Changing a minibinder against a STAS/SEC14 domain-containing protein

The target is a STAS/SEC14 domain-containing protein from Propionibacteriaceae.

Target sequence: MSFHDLPQEWSALPLTDTTLAVDVVDLFLKDSDRRQNSALLLICDDEGHALQPVVIGDIDWYMTADERVGLFRLFEHLAVPGVVVAVSAGRPIEPEVADRWLQTARAELAKHHVQLFGFYSADLREVWEHRPAA

Starting binder sequence: EEEEIEEEEEFIAENNNIRFILKILKIKGEWRVVLSVVEPVSSPPFPYFKIIYSKGKKPKVFLFDLDGEEVKQQ

A model of the two together, with the target as the first chain:
């Protein structure tokens, strides 16, 4: 639950491990980032090792579908194997709202041939995984 | 068809012998953020990008270290 539990060489471990990924999301989305409604796009290699975190703050989670798609334009010219995505707020994001972002992330990342290794939510109390429907 | 870049600012992070370049571009009066990967270089500290998007305004980009301290781009 806490990034304080991360092993020192965590970046050499695969973020396909949900327990590890929860702690890494907790590391990069500080309380202040969560209060600011921040997303984490954590770029990974093909084995799920972290390469480059990107935090996007001041997001309106209720923005339109076209606006949500626009946030993933970051990947338009980026050839990376995969990413871990998290969404955060000062209060728990409603499940239906988080699901819209999950579905948008799945669709847009697939267009750019980027694998979604995991999708997470965070509030000031915890970080948890959302599993896409099979 | 052809995109003319009016303004450009770039930020660089190098992790695991991979260089990531984040660019803020102004094209036809609109601001875009583009991220790219270039060939491996020596491995620096593990900084990360924070981006604040504002409609119709230049995005703000910051670099942070793992302790959550802002790092200035040189």
């Amino acid at each position: 639950m806490s990034f304080h539990d991360l092993p020192q060489e965590w970046s050499a471990l695969p973020l396909t491990d949900t327990t590890l990924a929860v702690d890494v999301v907790d590391l990069f989305l500080k309380d202040s980032d969560r209060r600011q409604n921040s997303a984490l796009l954590l770029i990974c290699d093909d084995e799920g090792h972290a390469l480059q975190p990107v935090v996007i703050g001041d997001i309106d989670w209720y923005m339109t579908a076209d606006e949500r798609v626009g946030l993933f334009r970051l990947f338009e010219h980026l050839a990376v194997p995969g990413v871990v995505v998290a969404v955060s707020a000062g209060r728990p994001i409603e499940p239906e709202v988080a699901d819209r972002w999950l579905q948008t992330a799945r669709a847009e990342l697939a267009k750019h041939h980027v694998q979604l290794f995991g999708f997470y939510s965070a509030d000031l109390r915890e970080v948890w995984e959302h599993r896409p429907a099979a | 068809e052809e995109e003319e870049i009016e303004e450009e600012e770039e930020f660089i992070a190098e992790n695991n012998n991979i260089r990531f370049i984040l660019k803020i571009l102004k094209i036809k009066g609109e601001w875009r953020v583009v991220l790219s990967v270039v060939e491996p270089v020596s491995s620096p500290p593990f900084p990360y990008f924070k981006i604040i998007y504002s409609k119709g305004k230049k995005p703000k980009v910051f670099l942070f270290d793992l302790d959550g301290e802002e790092v200035k781009q040189q």

All structures and binding effects here are computer predictions, not measurements.

Trial 1. What does P47Y, in a binder loop, do to the starting design?

Result: It is predicted to be advantageous and gives the first template, the running best on which trials build. The start has no reliable placement on the target, whereas the Y47 backbone hydrogen-bonds to target Q52. Removing proline frees a backbone NH and relaxes the loop, which may allow this.

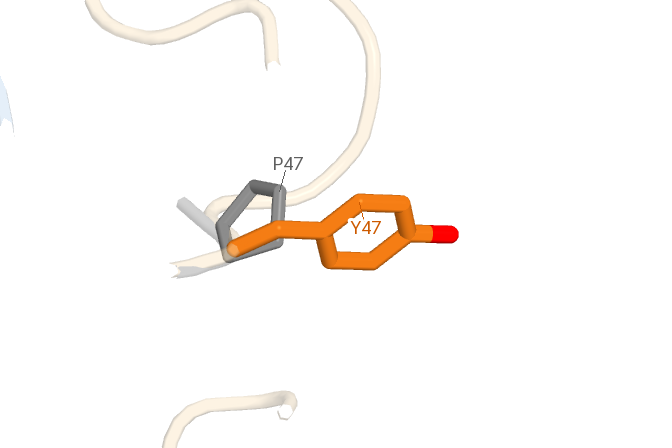
P47Y, old side chain gray and new orange; target residues, blue in other close-ups, are too distant to appear. Dashes in these pictures mark polar contacts in a single prediction; only those that persist from model to model count as bonds in the text.

Trial 2. How do V33L in strand 3 and Y48F in strand 4 fare?

Result: They are predicted to be tolerated, without gain, so the template stays. V33 rests against target L74, which L33 only grazes. F48 keeps target F28 and P53 but loses V55, suggesting that the tyrosine hydroxyl is dispensable.

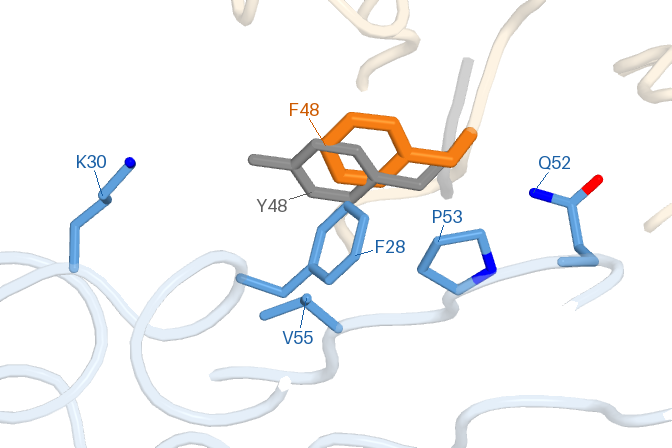
Y48F beside target F28, P53 and V55.

Trial 3. What follows from the loop changes Y47P and Y53E?

Result: The pair is computed to be unfavorable and is dropped. The binder can no longer be placed reliably. Proline returns at 47, and a charge replaces the ring that lay on hydrophobic target I56 and L71; either could be responsible.

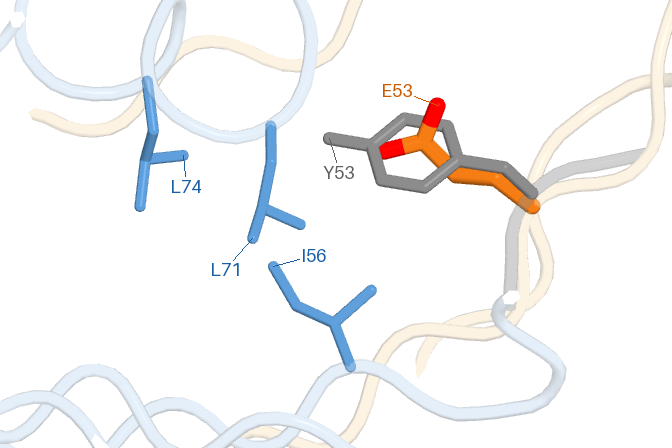
Y53E with target I56, L71 and L74.

Trial 4. What about F20I in strand 2 with L66F in a loop?

Result: The prediction is about level, and the template stands. F20 touches target I43, L51, Q52 and L78, while the smaller I20 keeps only Q52. F66 loses a backbone hydrogen bond to target K30 but adds W10 and P53, possibly compensating.

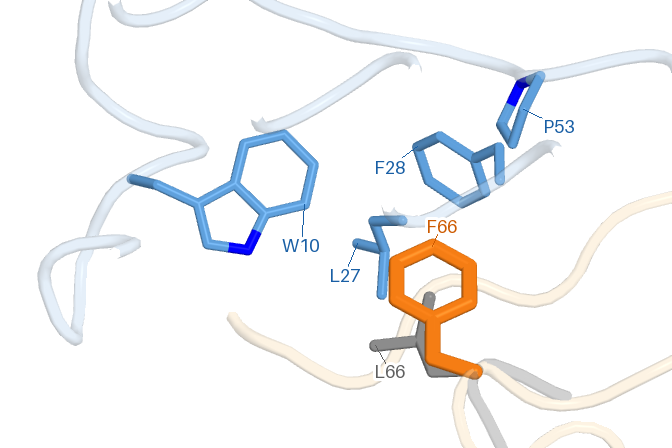
L66F near target W10, F28 and P53.

Trial 5. How does the binder respond to I51A in strand 4 and G68Q in a loop?

Result: The modelled interaction gets weaker, so neither is kept. No dependable pose remains. I51 had covered target V54 and I56 and paired its backbone with target V55 and G57, while G68 merely brushed target K30. Lost hydrophobic bulk is a plausible cause, though not isolated.

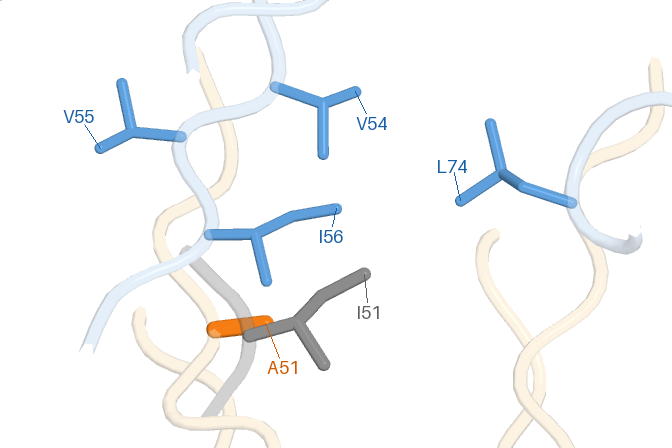
I51A among target V54, V55, I56 and L74.

Trial 6. What is the effect of I18K in strand 2 and F64L in strand 5?

Result: They come out ahead in the prediction and enter the template. K18 lies against target L51 as isoleucine did, presumably using its hydrocarbon stem, and position 64 has no lasting contact. Binder F46 gains target W10, but other packing is lost, leaving the gain unexplained.

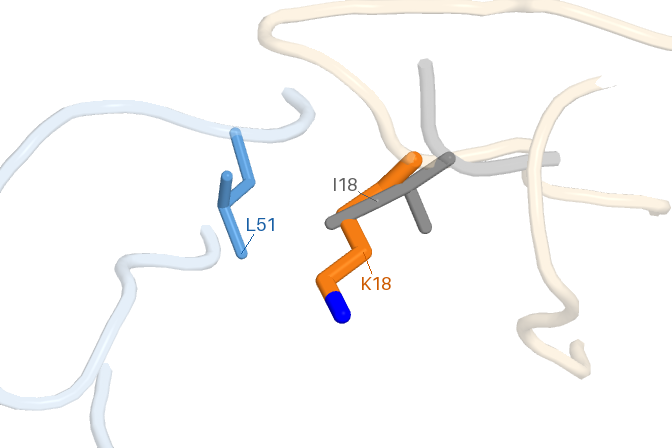
I18K next to target L51.

Trial 7. What happens with the strand changes F20M and Y48E?

Result: Together they are expected to hurt, and both are discarded. M20 trades target L51 for L78. E48 loses target F28 and brings a negative charge near target D33, so repulsion and lost ring packing may both contribute.

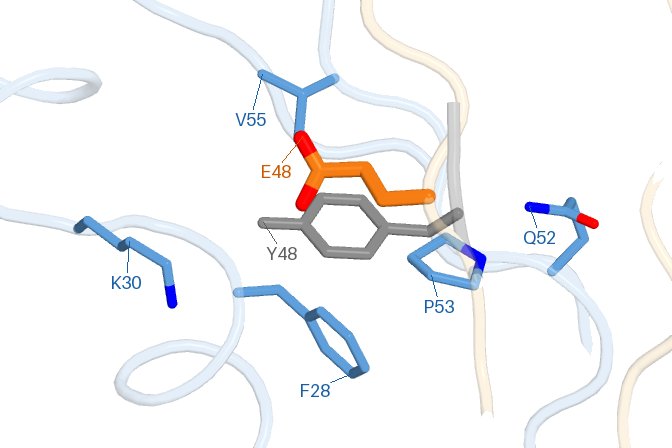
Y48E facing target F28, P53 and V55.

Trial 8. Do the loop changes F46Y and Y53F make a difference?

Result: They come out behind in the prediction, leaving the template as it is. One adds a hydroxyl and the other removes one. Y46 still meets target W10, F28 and P53, and F53 target I56 and L71, so the contacts offer no explanation.

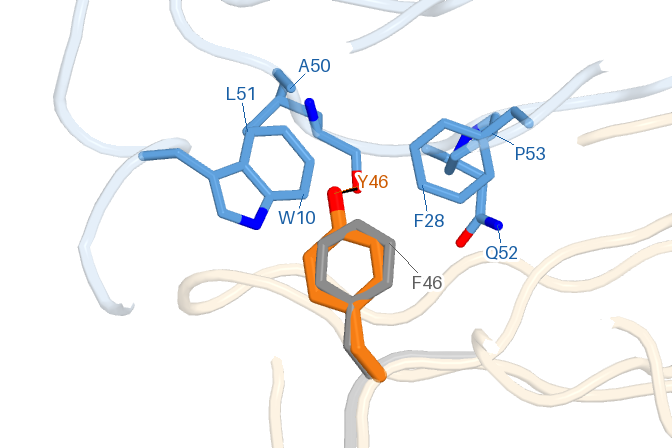
F46Y with target W10, F28 and P53.

Trial 9. Where do F20N in strand 2 and I52L in strand 4 lead?

Result: The modelled interaction gets stronger, and both join the template. N20 gives up hydrophobic packing for hydrogen bonds to target Q52 and the backbone of target L51. L52 touches target G57 as before. The amide probably suits this strand's polar groups, though the changes are not tested separately.

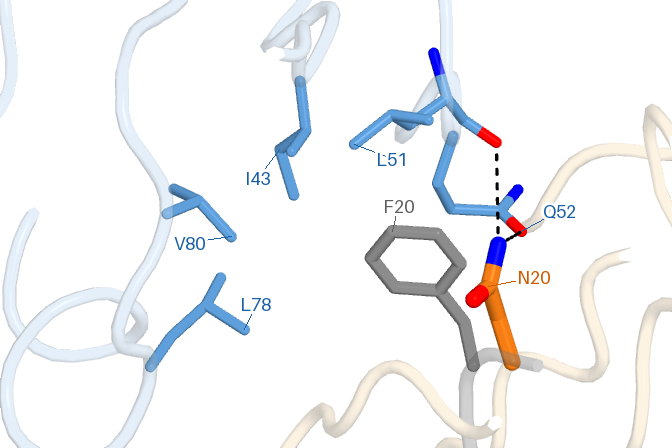
F20N near target I43, L51, Q52 and L78.

Trial 10. What comes of F49A and I51L, both in strand 4?

Result: The pair is predicted to be damaging and is set aside. Backbone pairing with target P53, V55 and G57 survives, and L51 adds target L74. However, A49 and binder N20 both lose target Q52, hinting that the ring at 49 helps position it.

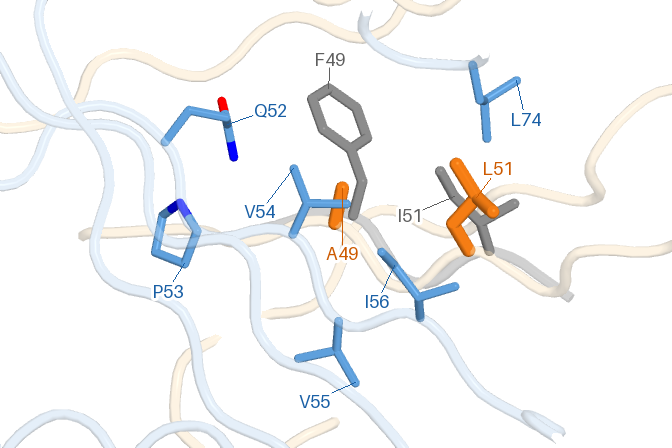
I51L and F49A along target Q52 to I56, with target L74.

Trial 11. How do E14N in strand 1 and E69K in a loop perform?

Result: They are computed to be favorable and are carried forward. Neither position holds a target contact, before or after. Elsewhere, binder E30 and R32 gain salt bridges to target R73 and E76, respectively. Reducing the binder's negative charge may help indirectly.

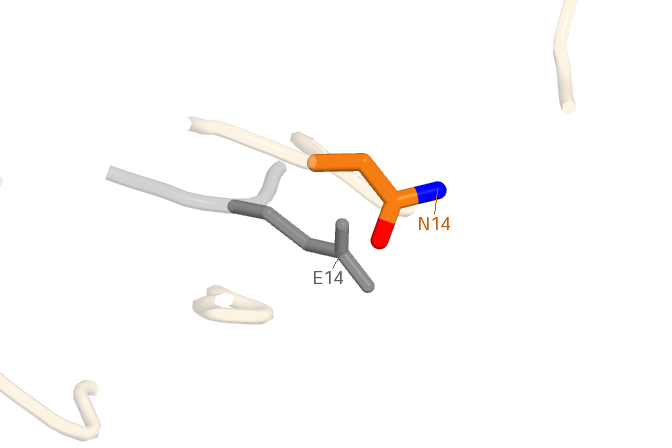
E14N, with no target residue close enough to draw.

Trial 12. What do E30P in strand 3 and I51E in strand 4 do?

Result: The modelled interaction gets far weaker, and the template is retained. The binder's placement becomes uncertain. Proline removes the charge that paired with target R73 and may distort the strand, while glutamate is a poor match for target V54 and F75, where I51 sat.

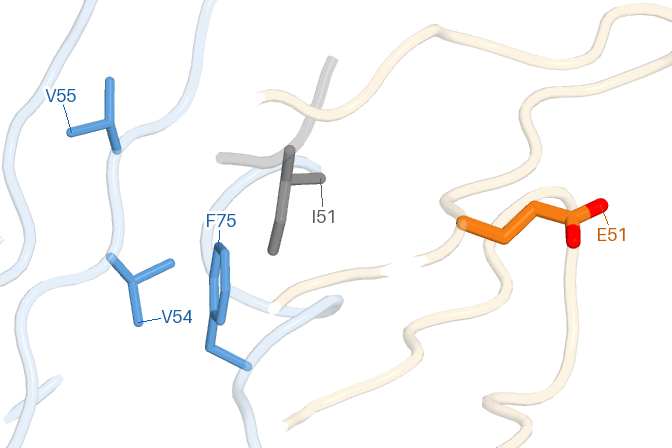
I51E, overlaid on the template's pose, with target V54, V55 and F75.

Trial 13. What does R32K in strand 3 do alone?

Result: It is predicted to be severely damaging and is rejected. Lysine keeps the salt bridge to target E76 but loses arginine's packing against target R73 and L74. Binder E30 also loses its bridge and nears the like-charged target E76. Arginine's broad, flat tip seems to matter beyond its charge.

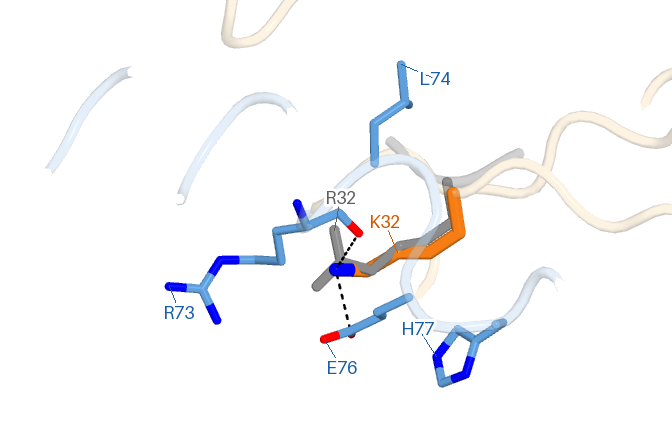
R32K among target R73, L74, E76 and H77.

Trial 14. And W31F, in the same strand?

Result: It comes out far behind in the prediction, so W31 stays. Tryptophan only skims target L74, and phenylalanine has no lasting contact. Yet binder E30 loses its salt bridge, and R32 its packing against target E76 and H77. The larger ring may hold these neighbors in place.

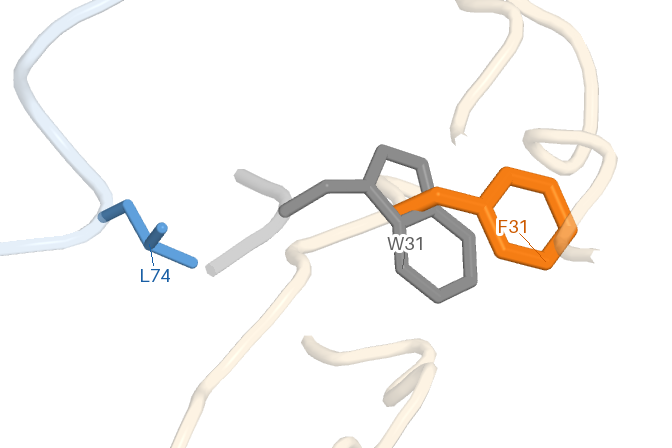
W31F near target L74.

Trial 15. How do the loop changes E3D and P45H turn out?

Result: They are expected to help, and the template takes both. E3 faintly touched target H77; neither new residue engages the target steadily. Binder N15 and N16 gain hydrogen bonds to target Q52 and S11, respectively, while some packing disappears elsewhere. Any benefit appears indirect.

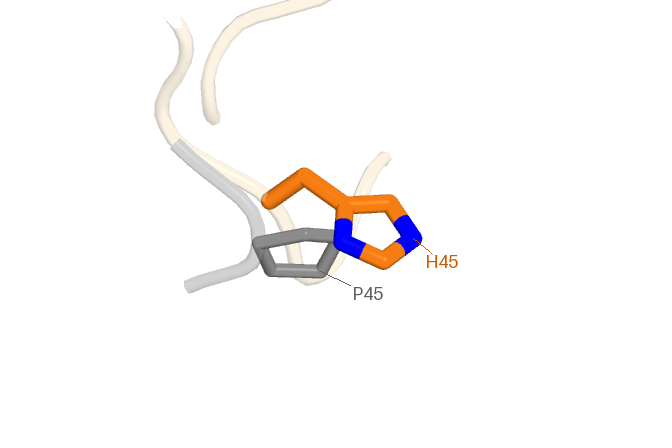
P45H, with no target residue in drawing range.

Trial 16. What is the outcome of V33Q in strand 3 with F49I in strand 4?

Result: They are computed to be highly unfavorable and are not adopted. Polar Q33 loses valine's backbone bond to target L74 and its snug fit against L74 and F75. I49 keeps its backbone pairing but loses target V54, and binder R32 loses its salt bridge. Poorer hydrophobic coverage at either site could be the cause.

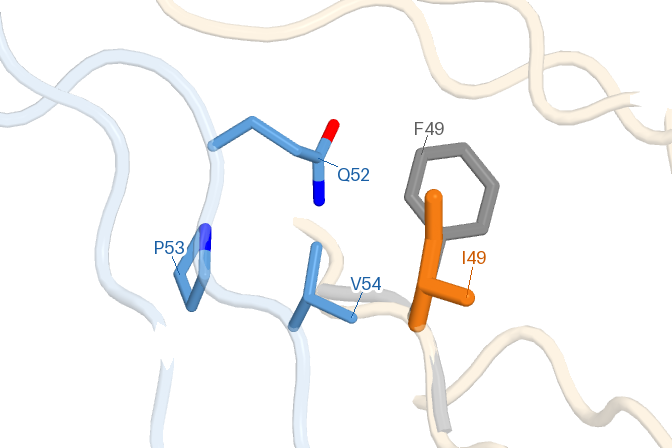
F49I beside target Q52, P53 and V54.

The best design comes from trial 15 and is far ahead of the start in the prediction, with a confidently modelled interface. It carries E3D, E14N, I18K, F20N, P45H, P47Y, I52L, F64L and E69K.

Final binder sequence: EEDEIEEEEEFIANNNNKRNILKILKIKGEWRVVLSVVEPVSSPHFYYFKILYSKGKKPKVFLLDLDGKEVKQQ

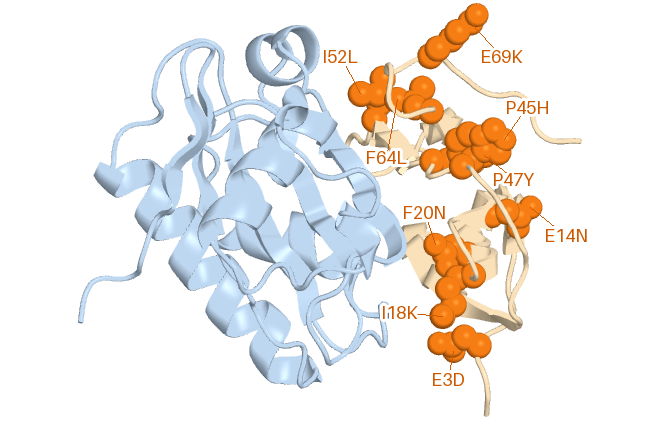
The final complex, target pale blue and binder pale orange, with changed side chains as orange spheres.

What does this target want from a binder? The predictions favor a strand that pairs with the backbone of target P53, V55 and G57 and carries bulky hydrophobic side chains, F49 and I51. Around it, they favor aromatic rings at binder 46 and 48 against target F28 and P53, Y53 against target L71, and compact V33 against target L74 and F75.

Polar contacts complete the modelled interface. Binder asparagines 15, 16 and 20 supply hydrogen bonds, while E30, R32 and K50 pair with target R73, E76 and D33, respectively.

Single changes give the clearest predicted lessons: keep W31 and R32, where even similar residues fall far short, and avoid proline at 47. Paired changes argue more tentatively against acidic residues at 48, 51 or 53, alanine at 49 or 51, glutamine at 33 and proline at 30.